A nanobody against spider mite thioredoxin domain-containing protein 17

The starting design is a nanobody set against an acidic, largely helical patch of thioredoxin domain-containing protein 17 from Tetranychidae, possibly a single domain of it. All structures and changes in binding here come from computation, not measurement.

Target: MKKTTVSDHEQMLKAIQTASDCEKIWLLFTGKRDASGKSWCPDCDKAEPVISQCIQDYEKSHGGADNVALITIEIPRDEHKNLQNYYRTHKDIQLKCVPTLMLHGQLNMRLAEDNLTDPDLIKELLEQ

Starting design: QVQLVESGGALVQPGGSLRLSCAASGFTASVYLARWYRQAPGKEREWVAGMIVGVDFRSYEDSVKGRFTISRDDARNTVYLQMNSLKPEDTAVYYCNVKRGEEYWGQGTQVTVSS

The two are predicted to dock like this:
Amino acid sequence: MKKTTVSDHEQMLKAIQTASDCEKIWLLFTGKRDASGKSWCPDCDKAEPVISQCIQDYEKSHGGADNVALITIEIPRDEHKNLQNYYRTHKDIQLKCVPTLMLHGQLNMRLAEDNLTDPDLIKELLEQ
Amino acid sequence: QVQLVESGGALVQPGGSLRLSCAASGFTASVYLARWYRQAPGKEREWVAGMIVGVDFRSYEDSVKGRFTISRDDARNTVYLQMNSLKPEDTAVYYCNVKRGEEYWGQGTQVTVSS
């Protein structure tokens, strides 16, 4: 997979445009991590190793999956608590919580929160 | 205690239709993996169709695409398999499977497609 981590919506839009040749673009909305790799979001920290392993397994079974992109969007706590933030109010995102993994362009193709600690759900979503 | 009760298996002629049901009780998850499997005599059990309940996603084995539809009735907590344009090779025992952490299987329902 082609992987990018961004920290604001302008970087997210540029990353999506850069990945426009990919057959699929996954968006992972997650709590911003500090230098130690921990985030303000305990659910995001719980989900991270599960998501990472599922992505690695997908890459192994799909020859590295170079036609697929993963864009990770790190959201500061204060921004997430703002109910008028870009991600919550964007008609094609409609973010409600973190973590959220969704397919770009498919509003309802998403898993959120504790559902992202179940590897069977993540693997099924990724195979769509 | 989780229980899955399958129904709707029958004998039908080629080209016919059936709807299988899988009624779940004692299952509290709102998002979970639901699947149909089938096993023909002398063969291994094979995956037929799947969905993530709570997400708008459905998938099918290649030989049933366009003929079979997996769906759910939220009010009845029931997963369905609509089978159209049935062929003799669809003859099997069909099993419902649900998974969220723990995995559960139904007892199976026999589908026979024969003239």

Numbering runs sequentially along each chain, with no antibody scheme. In CDR1, Val31 rests on target Asn115 and Leu33 on Glu124. In CDR2, Ile52 lies against target Leu121, Glu124 and Leu125, while Val55 and Phe57 cover Met109. In CDR3, Lys99 forms a salt bridge with target Asp120, and Arg100 with Asp114 and Asp118. Every mutation below is in the binder.

1. What do L33G in CDR1 and G101D in CDR3 do together? Result: Predicted binding is far weaker, and the starting design remains the working design. With no reliable pose, we can only infer why. Glycine removes the side chain that meets target Glu124, while aspartate brings negative charge to a position whose backbone bonds to target Asp118.

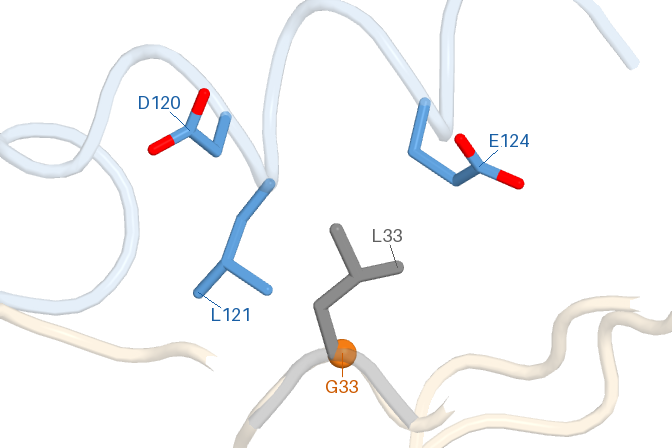
L33G laid onto the earlier pose near target Asp120, Leu121 and Glu124, with the old side chain gray, the new one orange and target residues blue. Here and below, any dashes link polar atoms that lie close in one sampled model; a bond that most other predictions lack is treated as absent in the text.

2. How does S59K in CDR2 fare? Result: It is predicted to bind better and becomes the working design. Ser59 hydrogen-bonds to target Glu124, yet lysine makes no lasting contact, so the contacts do not explain the gain. General attraction to an acidic surface is one possibility.

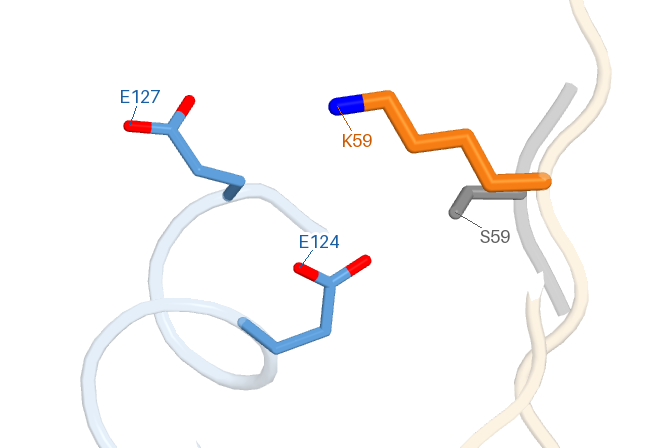
S59K beside target Glu124 and Glu127.

3. What about Y32E in CDR1 with V55T in CDR2? Result: This design is much less likely to bind, by the model, and both mutations are dropped. No dependable pose emerges. Tyr32 only grazes target Leu121, but glutamate adds charge that the patch may repel. Threonine puts a hydroxyl where Val55 meets the nonpolar target Met109. Either could be responsible.

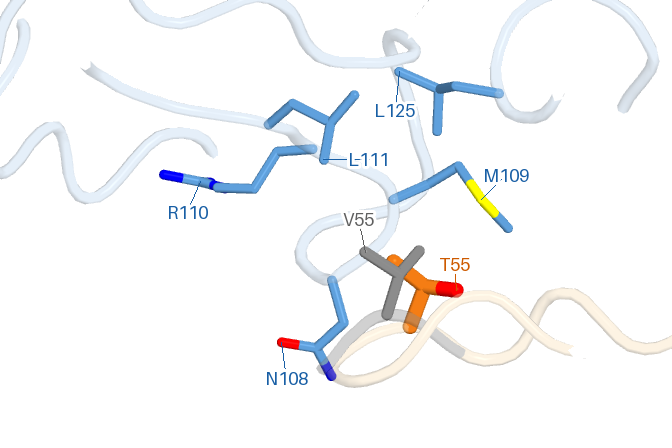
V55T laid onto the earlier pose near target Met109 and Leu111.

4. Does K59R in CDR2 change anything? Result: Predicted binding is about the same, so Lys59 stays. Arginine makes contacts that lysine lacks, a salt bridge to target Glu124 and packing against Glu127. Meanwhile binder Ile52 gains contact with target Leu121 and binder Leu33 loses it. A new salt bridge need not bring a net gain.

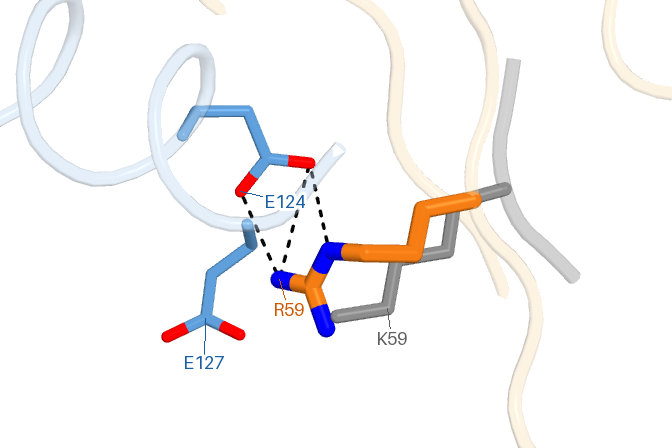
K59R beside target Glu124 and Glu127.

5. What happens with L33K alone, in CDR1? Result: The design is predicted to bind far worse, and leucine is kept. In the working design, Leu33 nestles against target Asp120, Leu121 and Glu124; with lysine, the model cannot settle on a pose. Despite the two acids, this spot seems to need nonpolar packing more than positive charge.

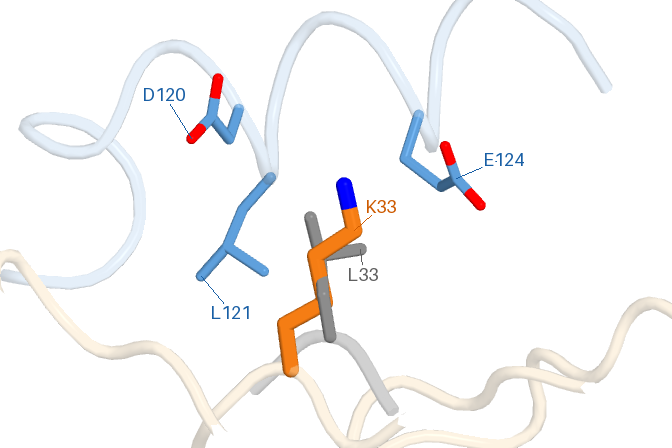
L33K with target Asp120, Leu121 and Glu124.

6. And V55P in CDR2? Result: Predicted binding is weaker, so valine stays. Val55 presses on target Met109, whereas proline merely brushes Asn108 and Arg110. The lost hydrophobic contact probably matters, and proline's ring may also constrain the loop.

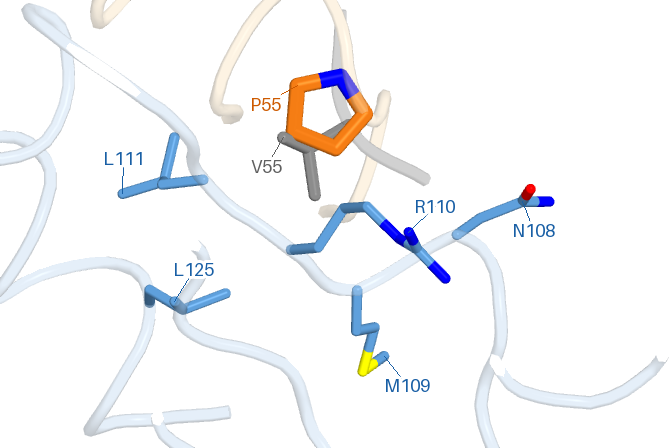
V55P near target Asn108, Met109 and Arg110.

7. How do K59T in CDR2 and G101P in CDR3 fare as a pair? Result: By the model, binding is much less likely, and neither is kept. There is no trustworthy pose to inspect. Threonine removes a positive charge that has no stable partner. Proline restricts the backbone and lacks an amide hydrogen, which could disrupt the bond from binder Gly101 to target Asp118.

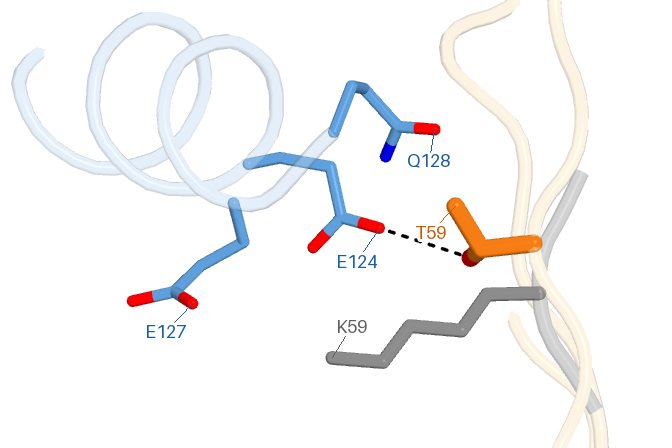
K59T near target Glu124, Glu127 and Gln128.

8. What if CDR3 takes two tyrosines, K99Y and G101Y? Result: The pair is predicted to bind far worse and is set aside. The pose becomes uncertain. Tyrosine cannot reproduce the salt bridge from binder Lys99 to target Asp120, and two rings may crowd the loop where it bonds to Asp118.

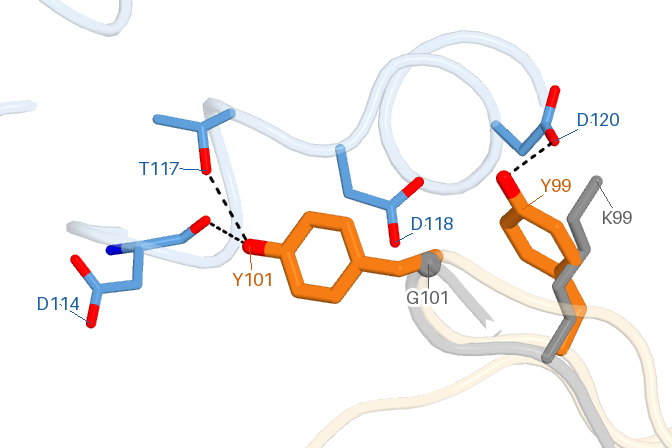
K99Y and G101Y near target Asp114, Thr117, Asp118 and Asp120.

9. What comes of F57Y in CDR2 with G101N in CDR3? Result: Predicted binding is essentially unchanged, and so is the working design. Tyr57 keeps phenylalanine's packing on target Met109, Glu124 and Gln128, adding a hydrogen bond to Glu124. Asn101 preserves the backbone bond to target Asp118, so that bond does not require glycine.

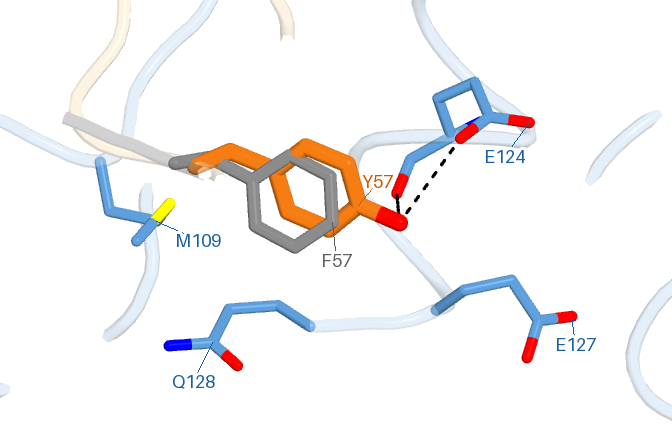
F57Y with target Met109, Glu124 and Gln128.

10. Where do Y32R in CDR1 and K99F in CDR3 lead? Result: Predicted binding is much weaker, and both are discarded. No convincing pose is found. Arginine replaces a ring that hardly reaches target Leu121 but may support the binder's own loops. Phenylalanine, lacking a polar group, can offer target Asp120 neither a salt bridge nor a hydrogen bond.

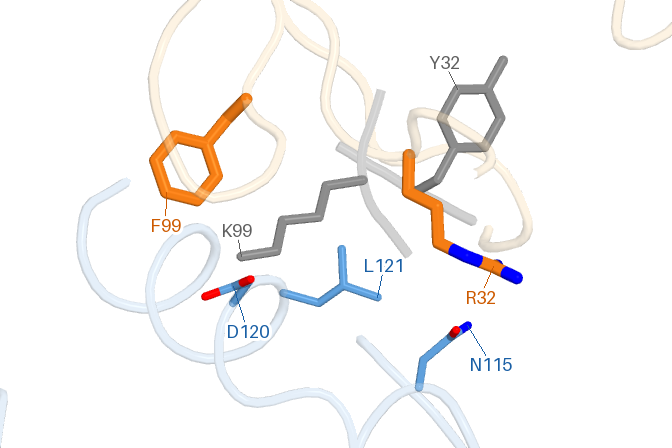
Y32R and K99F near target Asn115, Asp120 and Leu121.

11. What about L33V in CDR1 with G101S in CDR3? Result: This design is far less likely to bind, by the model, so neither carries forward. Its pose is unresolved. Valine may be too short to match leucine's reach to target Asp120, Leu121 and Glu124. Serine could disturb the backbone bond to Asp118, but asparagine preserves it in design 9, so suspicion leans toward position 33.

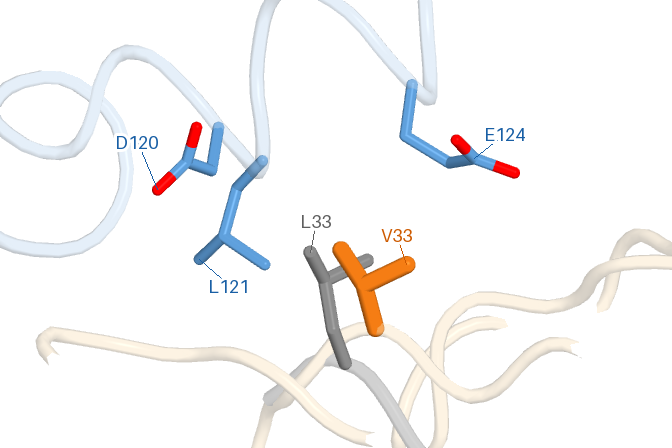
L33V with target Asp120, Leu121 and Glu124.

12. What do F57K in CDR2 and G101R in CDR3 bring? Result: The pair is predicted to bind better and joins the working design. Lys57 retains the ring's packing on target Met109 and Gln128, and trades packing on Glu124 for hydrogen bonds to the backbone of Glu124 and Glu127. Arg101 keeps the backbone bond to target Asp118, adding a salt bridge to Asp114 and a hydrogen bond to Thr117. Both plausibly suit the acidic surface, though their shares cannot be separated.

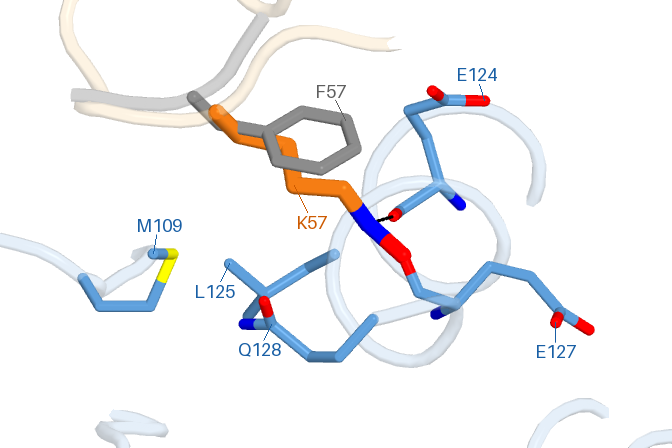
F57K with target Met109, Glu124, Glu127 and Gln128.

13. How does CDR2 respond to K57R with K59G? Result: Predicted binding is weaker, and both lysines remain. Arg57 keeps lysine's contacts and adds packing on target Glu124 and Glu127. Lys59 only skims those two glutamates, and glycine skims just Glu124. The contacts give no clear reason, although the pair does remove a positive charge.

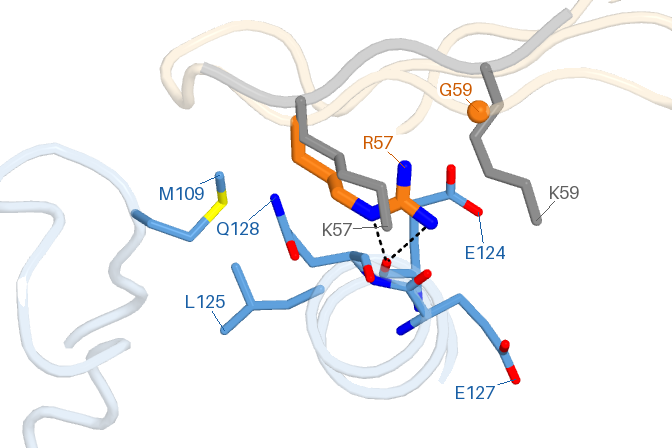
K57R and K59G near target Met109, Glu124, Glu127 and Gln128.

14. What follows from I52F in CDR2 with K99N in CDR3? Result: Binding is more likely, by the model, and this becomes the working design. Ile52 here touches target Glu124 and Leu125; phenylalanine also reaches Leu111 and Leu121. Asn99 swaps lysine's salt bridge and packing on target Asp120 for a hydrogen bond. Elsewhere, binder Lys59 gains a salt bridge to Glu124, and Lys57 loses its bond to the Glu127 backbone. Fuller coverage of the leucines is a plausible cause, but neither mutation is tested alone.

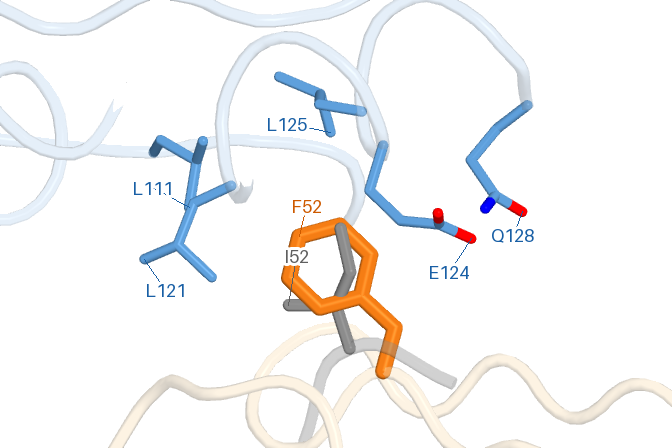
I52F with target Leu111, Leu121, Glu124 and Leu125.

15. What is the effect of V31T in CDR1 with K59S in CDR2? Result: The design is predicted to bind much worse, and both are rejected. The model gives no firm pose. Threonine makes the side chain resting on target Asn115 more polar, while serine cannot keep the salt bridge to Glu124. The starting design holds a pose with Ser59, so serine may not be the whole explanation.

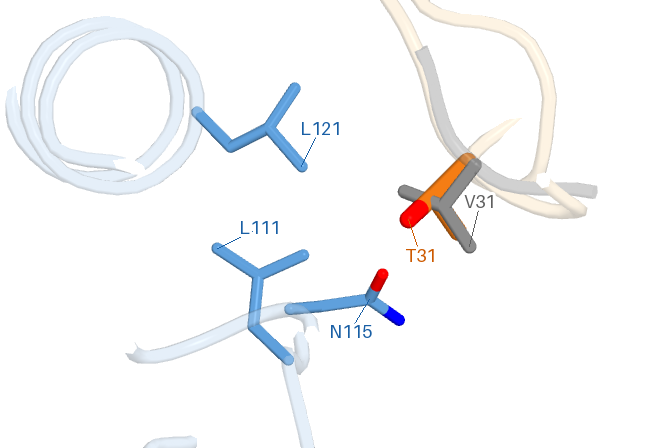
V31T laid onto the earlier pose near target Leu111, Asn115 and Leu121.

16. And N99Q with R100Q, both in CDR3? Result: Predicted binding is far weaker, leaving the working design as it is. No credible pose remains. The longer Gln99 may misplace the hydrogen bond to target Asp120. Binder Arg100 pairs with Asp114 and Asp118, hydrogen-bonds to Asn115 and leans on Leu121. Neutral glutamine cannot form those salt bridges, making R100Q the likelier cause.

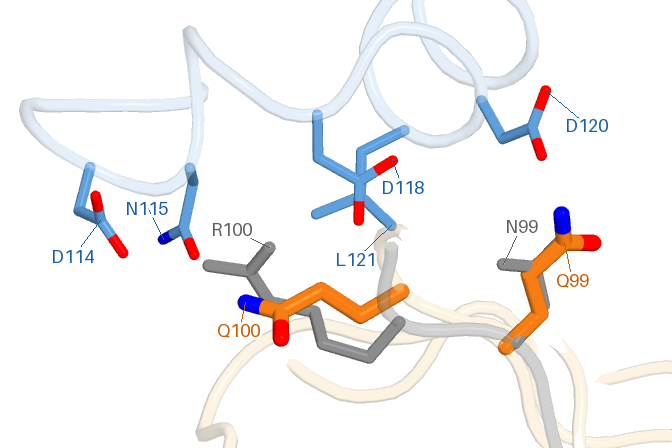
N99Q and R100Q laid onto the earlier pose near target Asp114, Asn115, Asp118 and Asp120.

The best overall is design 14, carrying I52F, F57K, S59K, K99N and G101R. It is predicted to bind far better than the start, with a confidently modelled interface.

Final design: QVQLVESGGALVQPGGSLRLSCAASGFTASVYLARWYRQAPGKEREWVAGMFVGVDKRKYEDSVKGRFTISRDDARNTVYLQMNSLKPEDTAVYYCNVNRREEYWGQGTQVTVSS

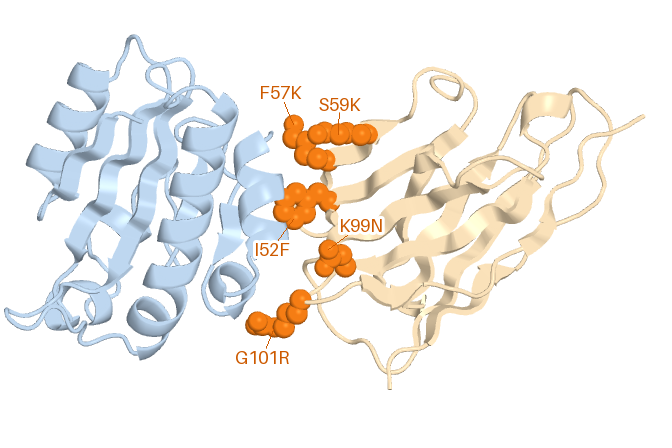
The final complex, with the target pale blue, the binder pale orange and side chains that differ from the start as orange spheres.

What does this target want? The predictions favor a nonpolar center flanked by positive and polar groups. Binder Leu33 and Phe52 cover target Leu121, with the ring extending to Leu111 and Leu125, while Val55 rests on Met109 and Val31 on Asn115. On one flank, binder Arg100 pairs with target Asp114 and Asp118, Arg101 hydrogen-bonds to Thr117, Asp118 and the Asp114 backbone, and Asn99 gives Asp120 a polar partner. On the other, binder Lys57 lies along target Met109 and Gln128, and Lys59 pairs with Glu124; arginine at 59 does about as well where tested.

The clearest things to avoid are lysine at binder position 33 and proline at 55. On the evidence of paired mutations only, the predictions also disfavor shrinking Leu33, adding acidic residues, placing aromatic rings at 99, and removing the charge at 59 or 100.